The starting design is a helical minibinder of 82 residues, and its target is a class I SAM-dependent methyltransferase from Epsilonproteobacteria.

Target sequence: MKDNFKPSLIIKRYFNLAKGRVALDIACGLGRNSIFLASKGFLVDAVDISDIALKKLKGYKNINTIEADLDSYEIKKDFYNLIICVNFLNRELFKKIKNGLKKDGLLIYETFIEDHKNSMNKKYLLKNNELLKSFLDLNIIYYEEKRVSDNKDLKAFLVAKKI

Starting design: KTVEEKIADLRKEAAAVRKKMAKVRAKIVESEKKVAEGEKDNSPKLPEYIAVLRMLYSMEDTLEIHLAMVMRDLIRELRKLQ

Folding the sequences together gives this model.
Amino acid sequence: MKDNFKPSLIIKRYFNLAKGRVALDIACGLGRNSIFLASKGFLVDAVDISDIALKKLKGYKNINTIEADLDSYEIKKDFYNLIICVNFLNRELFKKIKNGLKKDGLLIYETFIEDHKNSMNKKYLLKNNELLKSFLDLNIIYYEEKRVSDNKDLKAFLVAKKI
Amino acid sequence: KTVEEKIADLRKEAAAVRKKMAKVRAKIVESEKKVAEGEKDNSPKLPEYIAVLRMLYSMEDTLEIHLAMVMRDLIRELRKLQ
């Protein structure tokens, strides 16, 4: 059974730490996490460059689909109670993410780390400890680097709160 | 690199990922048959067959994620030519 239709475990575990219900889903793809958050009462801005990926989401009242190039996308400042980013890496967004969070806003970030077993292009991969180091100016609630799934992918998992 | 050279590299990478996906998907079909036969026959190897199938699904998921990353970059570069 494919897991790409289920919400990410880190989001299921930690979404309820968000004190409000306005969320941004960065590079949302087909929107599995946006759909989950909407079912929990979030109003979700779901952003992806692929119109084909966003097509599934256009029927949801609580999900605002945004087709945008994430290199140039202007994240609304001091706006989001929750920002999520799963299986996507653009280092230029790190500062924009921090600015997009409201005070006490929550970031949940999960993506791949460089690993000799993973043949994915290194430009898409974090270096060890990079995600932690990039967000140390936030209050770190959870950080782990671990192998997950049956193929033992190495991933970083971050939950942090803007002070 | 020029935009055109980046596009060529990204198309090559996408093609390579799709080729790997096709190989994994063929193995999934074969592995699904083994699980189905093992269930029908109450095979003592069924746990092994299921473990292999889970591994293959996991490999397919990672390739799909990789392809999505490549396709996002490709869409971005193609838009620079418009």
């Amino acid at each position: 059974m494919k897991d790409n239709f289920k919400p990410s475990l880190i989001i299921k575990r930690y979404f309820n730490l968000a004190k409000g219900r306005v969320a941004l889903d960065i590079a949302c793809g087909l929107g599995r996490n946006s759909i989950f958050l909407a079912s929990k009462g979030f109003l979700v801005d779901a952003v992806d460059i692929s119109d084909i990926a966003l097509k599934k989401l256009k029927g949801y009242k609580n999900i605002n689909t945004i087709e945008a190039d994430l290199d140039s996308y202007e994240i609304k400042k001091d706006f989001y109670n929750l920002i999520i980013c799963v299986n996507f890496l653009n280092r230029e967004l790190f500062k924009k993410i921090k600015n997009g969070l409201k005070k006490d806003g929550l970031l949940i970030y999960e993506t791949f780390i460089e690993d000799h077993k993973n043949s994915m292009n290194k430009k898409y991969l974090l270096k060890n400890n990079e995600l932690l180091k990039s967000f140390l100016d936030l209050n770190i609630i959870y950080y782990e680097e671990k192998r997950v799934s049956d193929n033992k992918d190495l991933k970083a998992f971050l939950v942090a709160k803007k002070i | 690199k020029t935009v055109e050279e980046k596009i060529a590299d990204l198309r090559k990478e996408a093609a390579a990922v799709r080729k790997k996906m096709a190989k994994v998907r063929a193995k999934i079909v074969e592995s699904e048959k083994k699980v189905a036969e093992g269930e029908k026959d109450n095979s003592p190897k069924l746990p092994e067959y299921i473990a292999v199938l889970r591994m293959l699904y996991s490999m397919e998921d990672t390739l799909e994620i990789h392809l999505a990353m490549v396709m996002r970059d490709l869409i971005r570069e193609l838009r620079k030519l418009q």

The binder lays its second helix along the target. The early part of this helix meets the target's S149 to D153, the middle rests on N87, F112, M120 and Y124, and the far end brings arginines to the acidic D48, E67 and D71. The first helix reaches the target's S119 and N121. All structures here, and the effects of all mutations, are inferred by computation rather than measured. Mutations always refer to the binder, and each candidate is built on and compared with the current lead, initially the starting design.

The first candidate is S58A/H66W. Binder S58 hydrogen-bonds to the target's S149 and N151, while H66 lies against its M120 and Y124. The pair comes out ahead in the prediction and becomes the current lead. A58 gives up the side-chain hydrogen bonds but stays against target D150 and N151, and W66 extends its reach to target S119, which loses a hydrogen bond from binder K20. The larger ring may cover this patch better, though either mutation could be responsible.

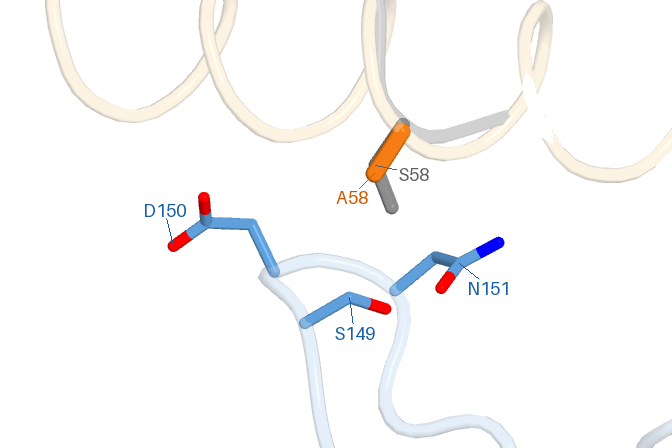
S58A beside target S149, D150 and N151, with the old side chain in gray, the new one in orange and target residues in blue. Only one of the repeated predictions is pictured each time, with dashes for its possible hydrogen bonds; only those that persist from model to model count as bonds in the text.

In Y57V/R72V, binder Y57 only grazes target M1, whereas R72 forms a salt bridge with target D48, hydrogen-bonds to the backbone of A27 and leans on I49 and F88. The modelled interface deteriorates sharply. V57 makes no lasting contact, and V72 keeps only target I49. Losing arginine's charge and reach is the likelier cause, although the two changes are not separated.

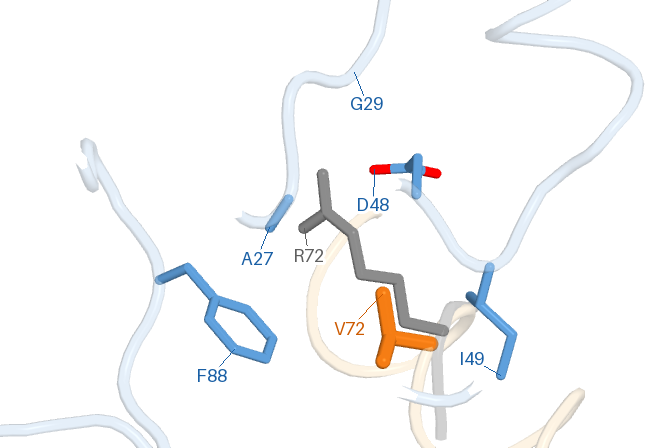
R72V with target A27, G29, D48, I49 and F88.

E13K/V70A alters binder E13, which hydrogen-bonds to target N121, and V70, which sits against target Y124. This candidate falls far behind in the prediction, with no reliable placement on the target. Lysine cannot accept a hydrogen bond as glutamate does, and alanine offers the tyrosine less surface, so either could contribute.

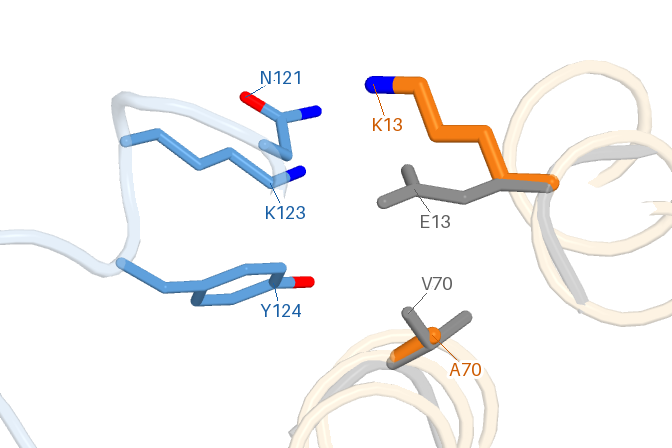
E13K/V70A laid onto the earlier design's pose, with target N121, K123 and Y124.

A58V enlarges an alanine that nestles against target D150 and N151 and makes a backbone hydrogen bond to N151. It is expected to reduce affinity. Valine only brushes target S149 and D153, while binder R54 loses its packing on D150 and T62 its hydrogen bond to N151. A branched side chain probably crowds a spot where the helix runs close to the target loop.

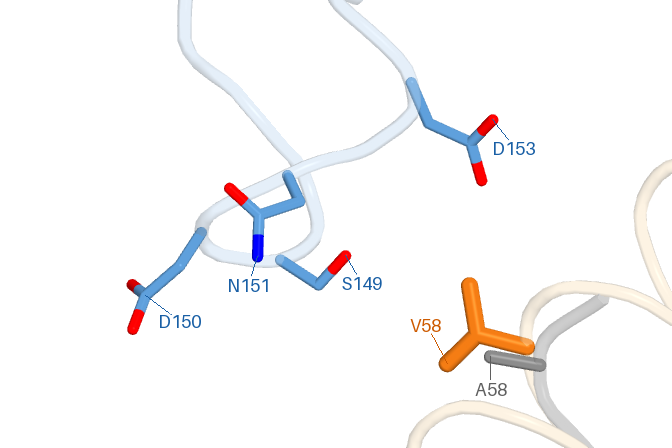
A58V with target S149, D150, N151 and D153.

M69W replaces a methionine in the middle of the interface that touches the target's N87, M120 and Y124. The modelled interface improves, and the mutation joins the current lead. Tryptophan keeps those partners, adds target F112 and L125, and hydrogen-bonds to the backbone of N87. Binder M59 and T62 gain packing, although A58 and T62 lose hydrogen bonds to target N151. The indole seems to suit this largely hydrophobic pocket by filling it while offering a donor to the backbone.

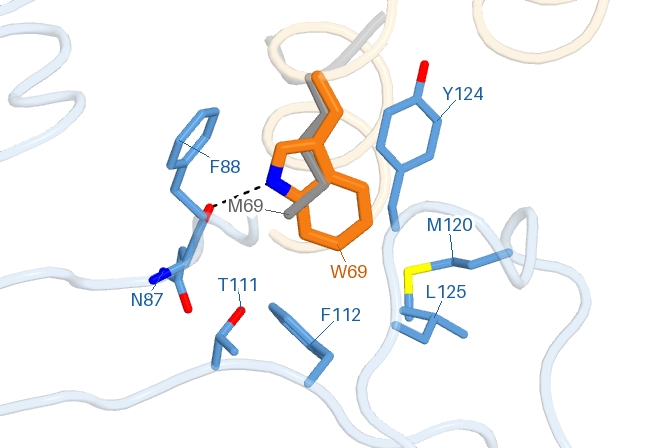
M69W among target N87, F88, T111, F112, M120, Y124 and L125.

R11K changes a first-helix residue that has no lasting contact with the target. It is predicted to be very harmful. Lysine makes no such contact either, and the only addition is a hydrogen bond from binder E64 to target N4. The contacts do not explain this result.

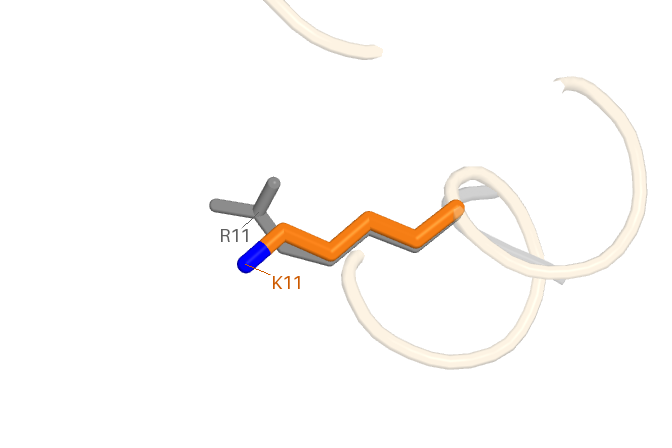
R11K, with no target residue close enough to be drawn.

M21L/R79K combines a change at binder M21, which has no steady partner on the target, with one at R79, which forms a salt bridge with target E67. The candidate is predicted to bind more tightly and takes over as the current lead. L21 still has no steady partner, K79 preserves the salt bridge, and binder M55 now packs against target D150. Lysine appears adequate for the charge pair, but these small differences do not reveal which mutation helps.

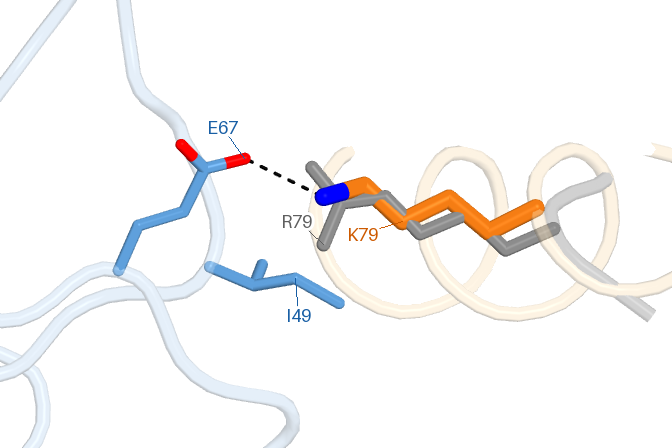
R79K with target I49 and E67.

R72Q/D73E changes two charged neighbors. Binder R72 pairs with target D48, and D73 both pairs with target K123 and hydrogen-bonds to Y124. Affinity is expected to drop steeply, and the binder no longer finds a convincing pose. Glutamine removes the positive charge, while glutamate keeps the negative one but holds it farther out. Either might upset this polar network.

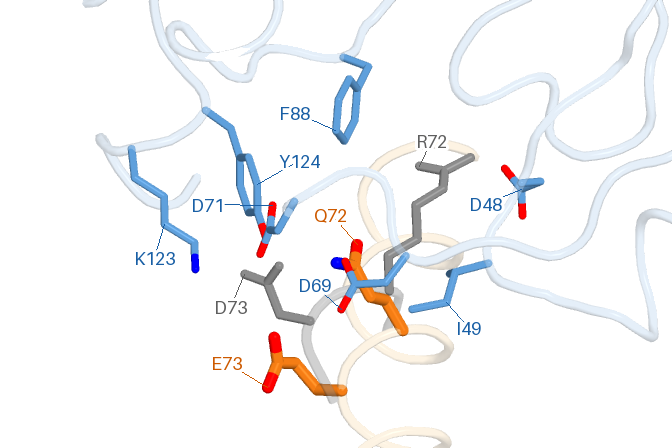
R72Q/D73E with target D48, I49, D69, D71, F88, K123 and Y124.

E60D shortens a glutamate that, in the current lead, makes only glancing contact with target K2. It comes out far behind in the prediction. Aspartate has no steady target contact, but so small a loss hardly accounts for the outcome. Its lower tendency to form helices is one possible factor.

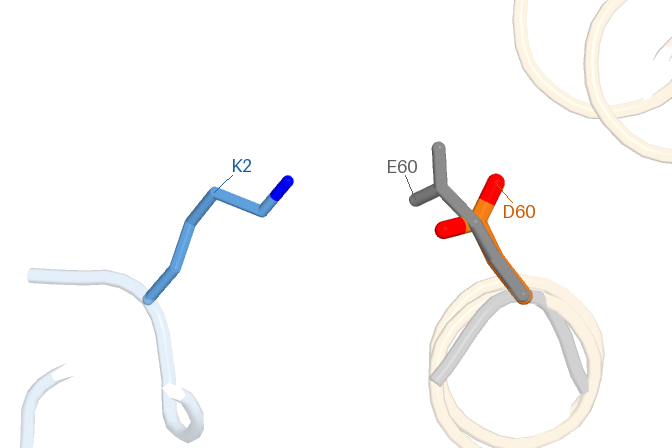
E60D with target K2.

R54F/I75Y introduces two aromatic rings. Binder R54 forms a salt bridge with target D150, and I75 rests on target I49 and S50. The candidate is predicted to bind much more weakly. F54 still touches D150 but cannot pair with its charge, and Y75 keeps I49 while trading S50 for a hydrogen bond to target E67. The lost salt bridge or the extra bulk may outweigh that new bond.

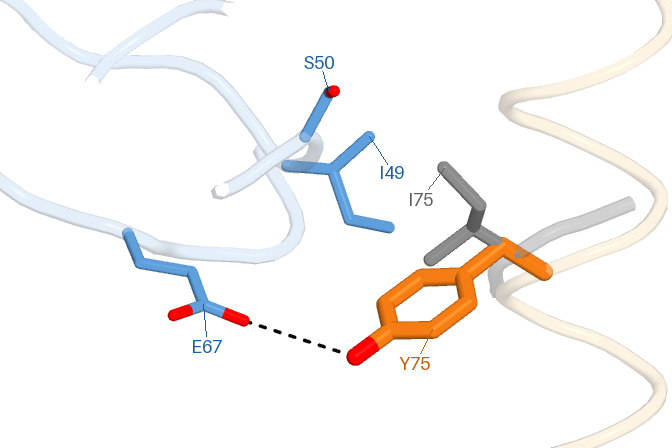
I75Y with target I49, S50 and E67.

T62V/W69Y acts on the center. Binder T62 touches target F112 and M120 and hydrogen-bonds to D153, while W69 fills the pocket beside target N87. The modelled interface deteriorates greatly. V62, lacking a hydroxyl, retains only F112. Y69 hydrogen-bonds to the target backbone at N87 and L89 and gains F88, but leaves F112 and L125. Both positions lose hydrophobic partners, which the added contacts apparently cannot offset.

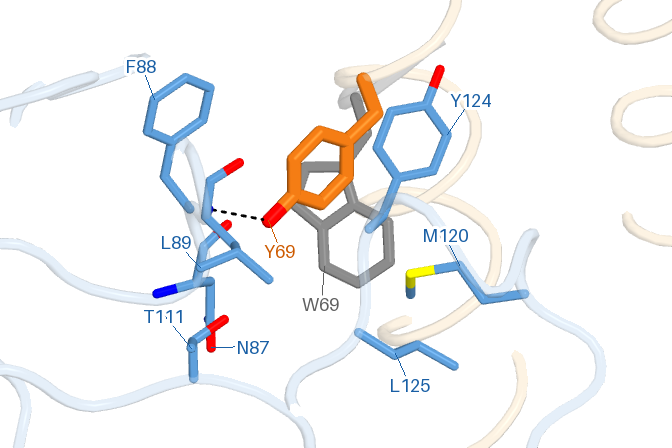
W69Y with target N87, F88, L89, T111, M120, Y124 and L125.

I65L moves the branch point of a side chain lying against target N87 and F112. The change is predicted to be strongly harmful. Leucine touches the same two residues, but binder T62 loses its packing on target F112 and D153, and W69 loses L125. Isoleucine's shape probably helps its neighbors settle, and the return of two hydrogen bonds to target N151 does not compensate.

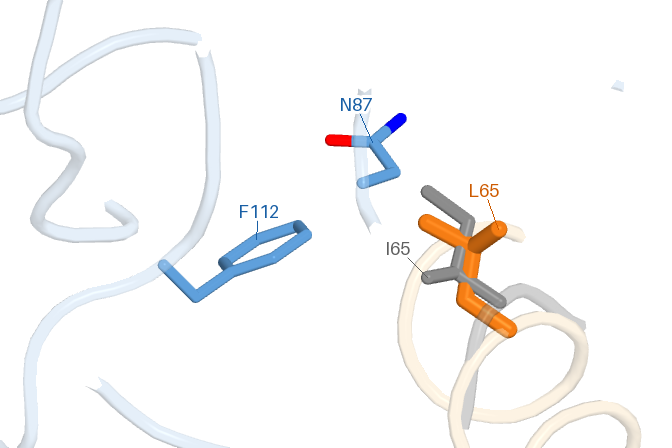
I65L with target N87 and F112.

M55F puts a ring in place of a methionine that contacts target D150. It is predicted to be harmless but no real help, so the current lead stays. Phenylalanine rests on target N151 instead, and binder A58 and T62 regain their hydrogen bonds to that residue. This position near the edge seems to accept either hydrophobic shape.

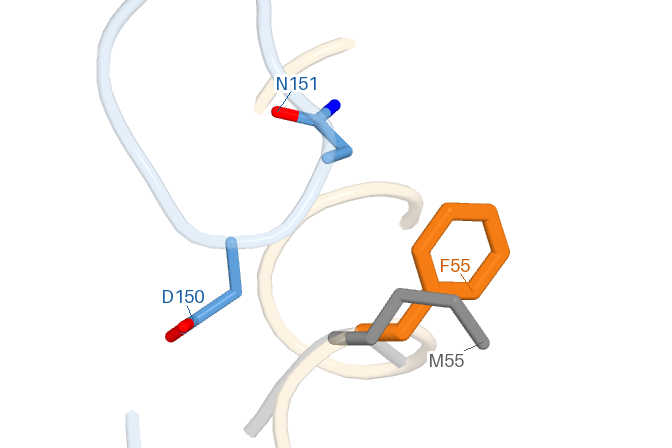
M55F with target D150 and N151.

V70F/D73P changes two binder residues that touch target Y124, with D73 also forming the salt bridge to target K123. The pair is expected to reduce affinity severely, and no dependable pose emerges. Proline removes the charge and tends to distort a helix, while phenylalanine may be too large for valine's place. Their effects cannot be told apart here.

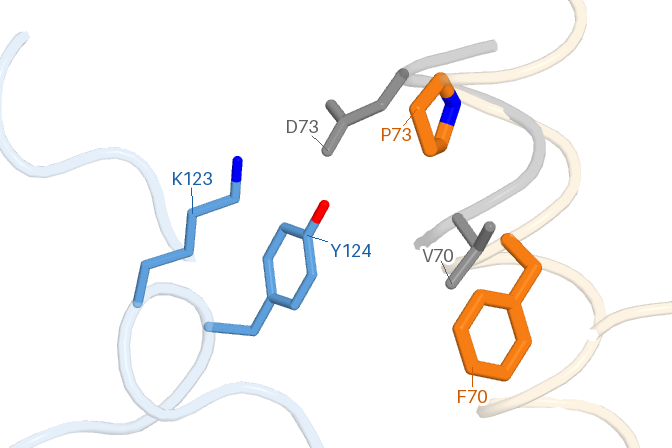
V70F/D73P with target K123 and Y124.

In R76K/K79H, binder R76 lies along target I49 and D69 and forms a salt bridge with D71, while K79 pairs with target E67. The prediction puts this candidate far behind and leaves its position on the target uncertain. Lysine lacks arginine's broad hydrogen-bonding head, and histidine is shorter and mostly uncharged, so both could loosen the hold on this acidic patch.

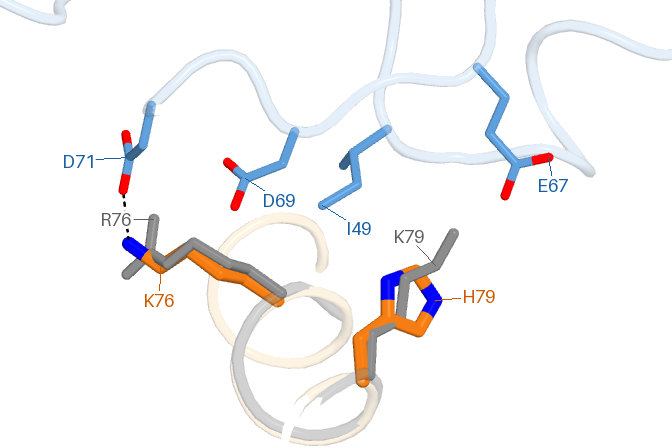
R76K/K79H with target I49, E67, D69 and D71.

M59K/D61E involves binder M59, which touches target N151, and D61, which skims target M1 and D3. Predicted affinity is essentially unchanged, and the pair is not kept. K59 still packs against N151, while E61 sits near the like charge of D3. Both sites may be exposed enough to accommodate the changes.

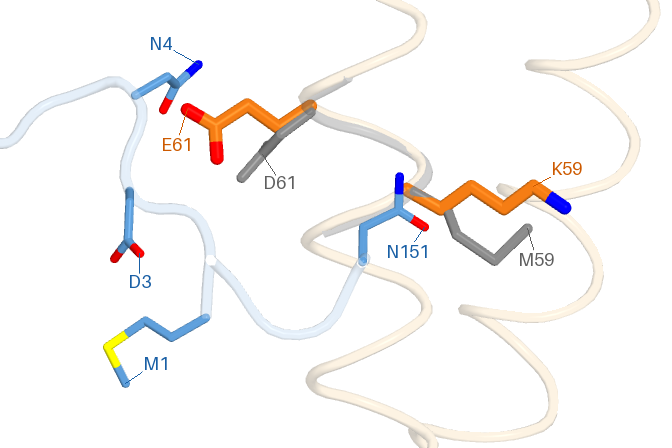
M59K/D61E with target M1, D3, N4 and N151.

T62V/W66G alters binder T62, the hydrogen-bond partner of target D153, and W66, which covers target S119, M120, N121 and Y124. The candidate is predicted to bind far more weakly, and its pose cannot be trusted. Glycine removes the whole ring and makes the helix more flexible, a plausible cause, though the missing threonine hydroxyl may also matter.

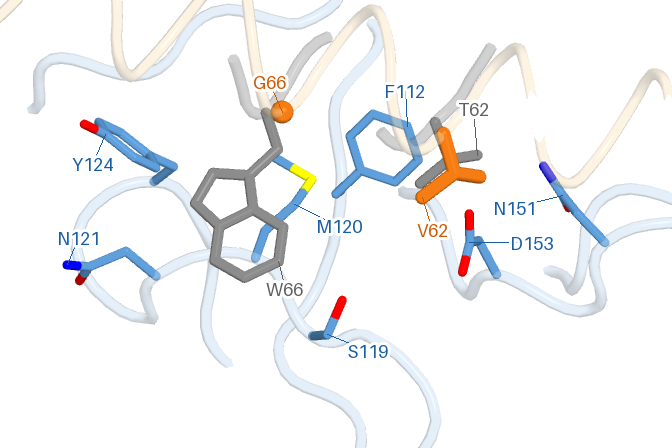
T62V/W66G with target F112, S119, M120, N121, Y124, N151 and D153.

W69Y, on its own, replaces the tryptophan that hydrogen-bonds to the backbone of target N87 and packs against F112, M120, Y124 and L125. The modelled interface deteriorates markedly. Tyrosine again leaves F112 and L125 and gains F88, this time hydrogen-bonding only to the backbone of target L89. This mutation is therefore enough to cause a large loss without T62V, probably because the smaller ring fits the pocket less fully.

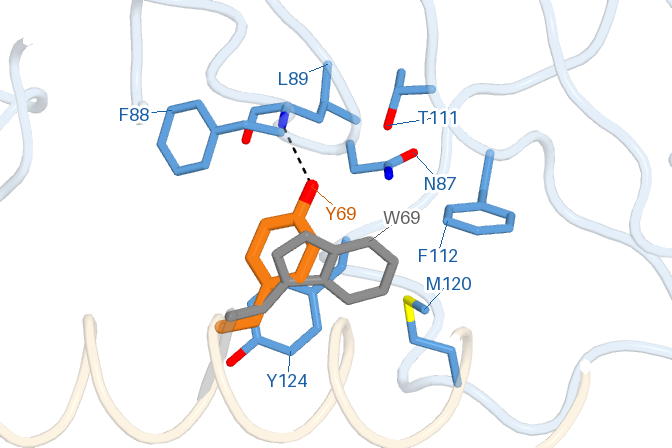
W69Y with target N87, F88, L89, T111, F112, M120 and Y124.

The best design overall carries M21L/S58A/H66W/M69W/R79K. It comes out far ahead of the starting design in the prediction, with a confidently modelled interface.

Final design: KTVEEKIADLRKEAAAVRKKLAKVRAKIVESEKKVAEGEKDNSPKLPEYIAVLRMLYAMEDTLEIWLAWVMRDLIRELKKLQ

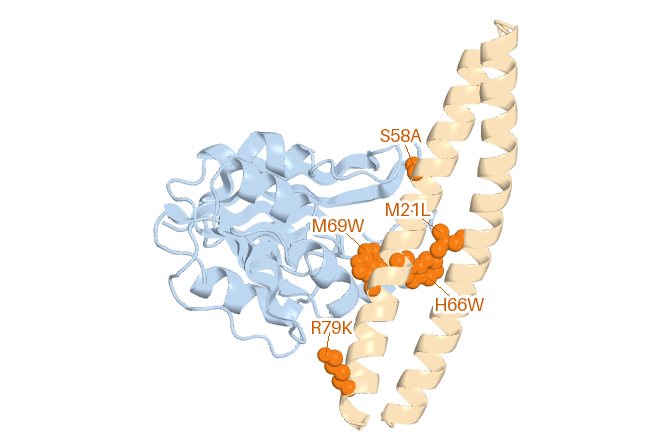
The final complex, with the target in pale blue, the binder in pale orange and the side chains that differ from the start as orange spheres.

For this target, the predictions favor a helix with a closely fitted hydrophobic center. The clearest preferences are tryptophan at binder position 69, in the pocket lined by target N87, F112, M120, Y124 and L125, and isoleucine at 65, against N87 and F112. Binder position 58 appears to need a small side chain beside the target's D150 and N151. Tryptophan at 66, threonine at 62 and valine at 70 complete the center, though their support comes only from paired mutations.

Around that center, again judging from paired mutations, the predictions favor keeping complementary charges: binder R54 with target D150, R72 with D48, D73 with K123, R76 with D71, and lysine or arginine at 79 with E67. Binder positions 55, 59 and 61 seem more tolerant. The changes to avoid are a branched residue at 58, tyrosine at 69, loss of those charge pairs, and proline or glycine in the binding helix. Even conservative swaps call for care, since I65L, E60D and R11K are each predicted to cost a great deal.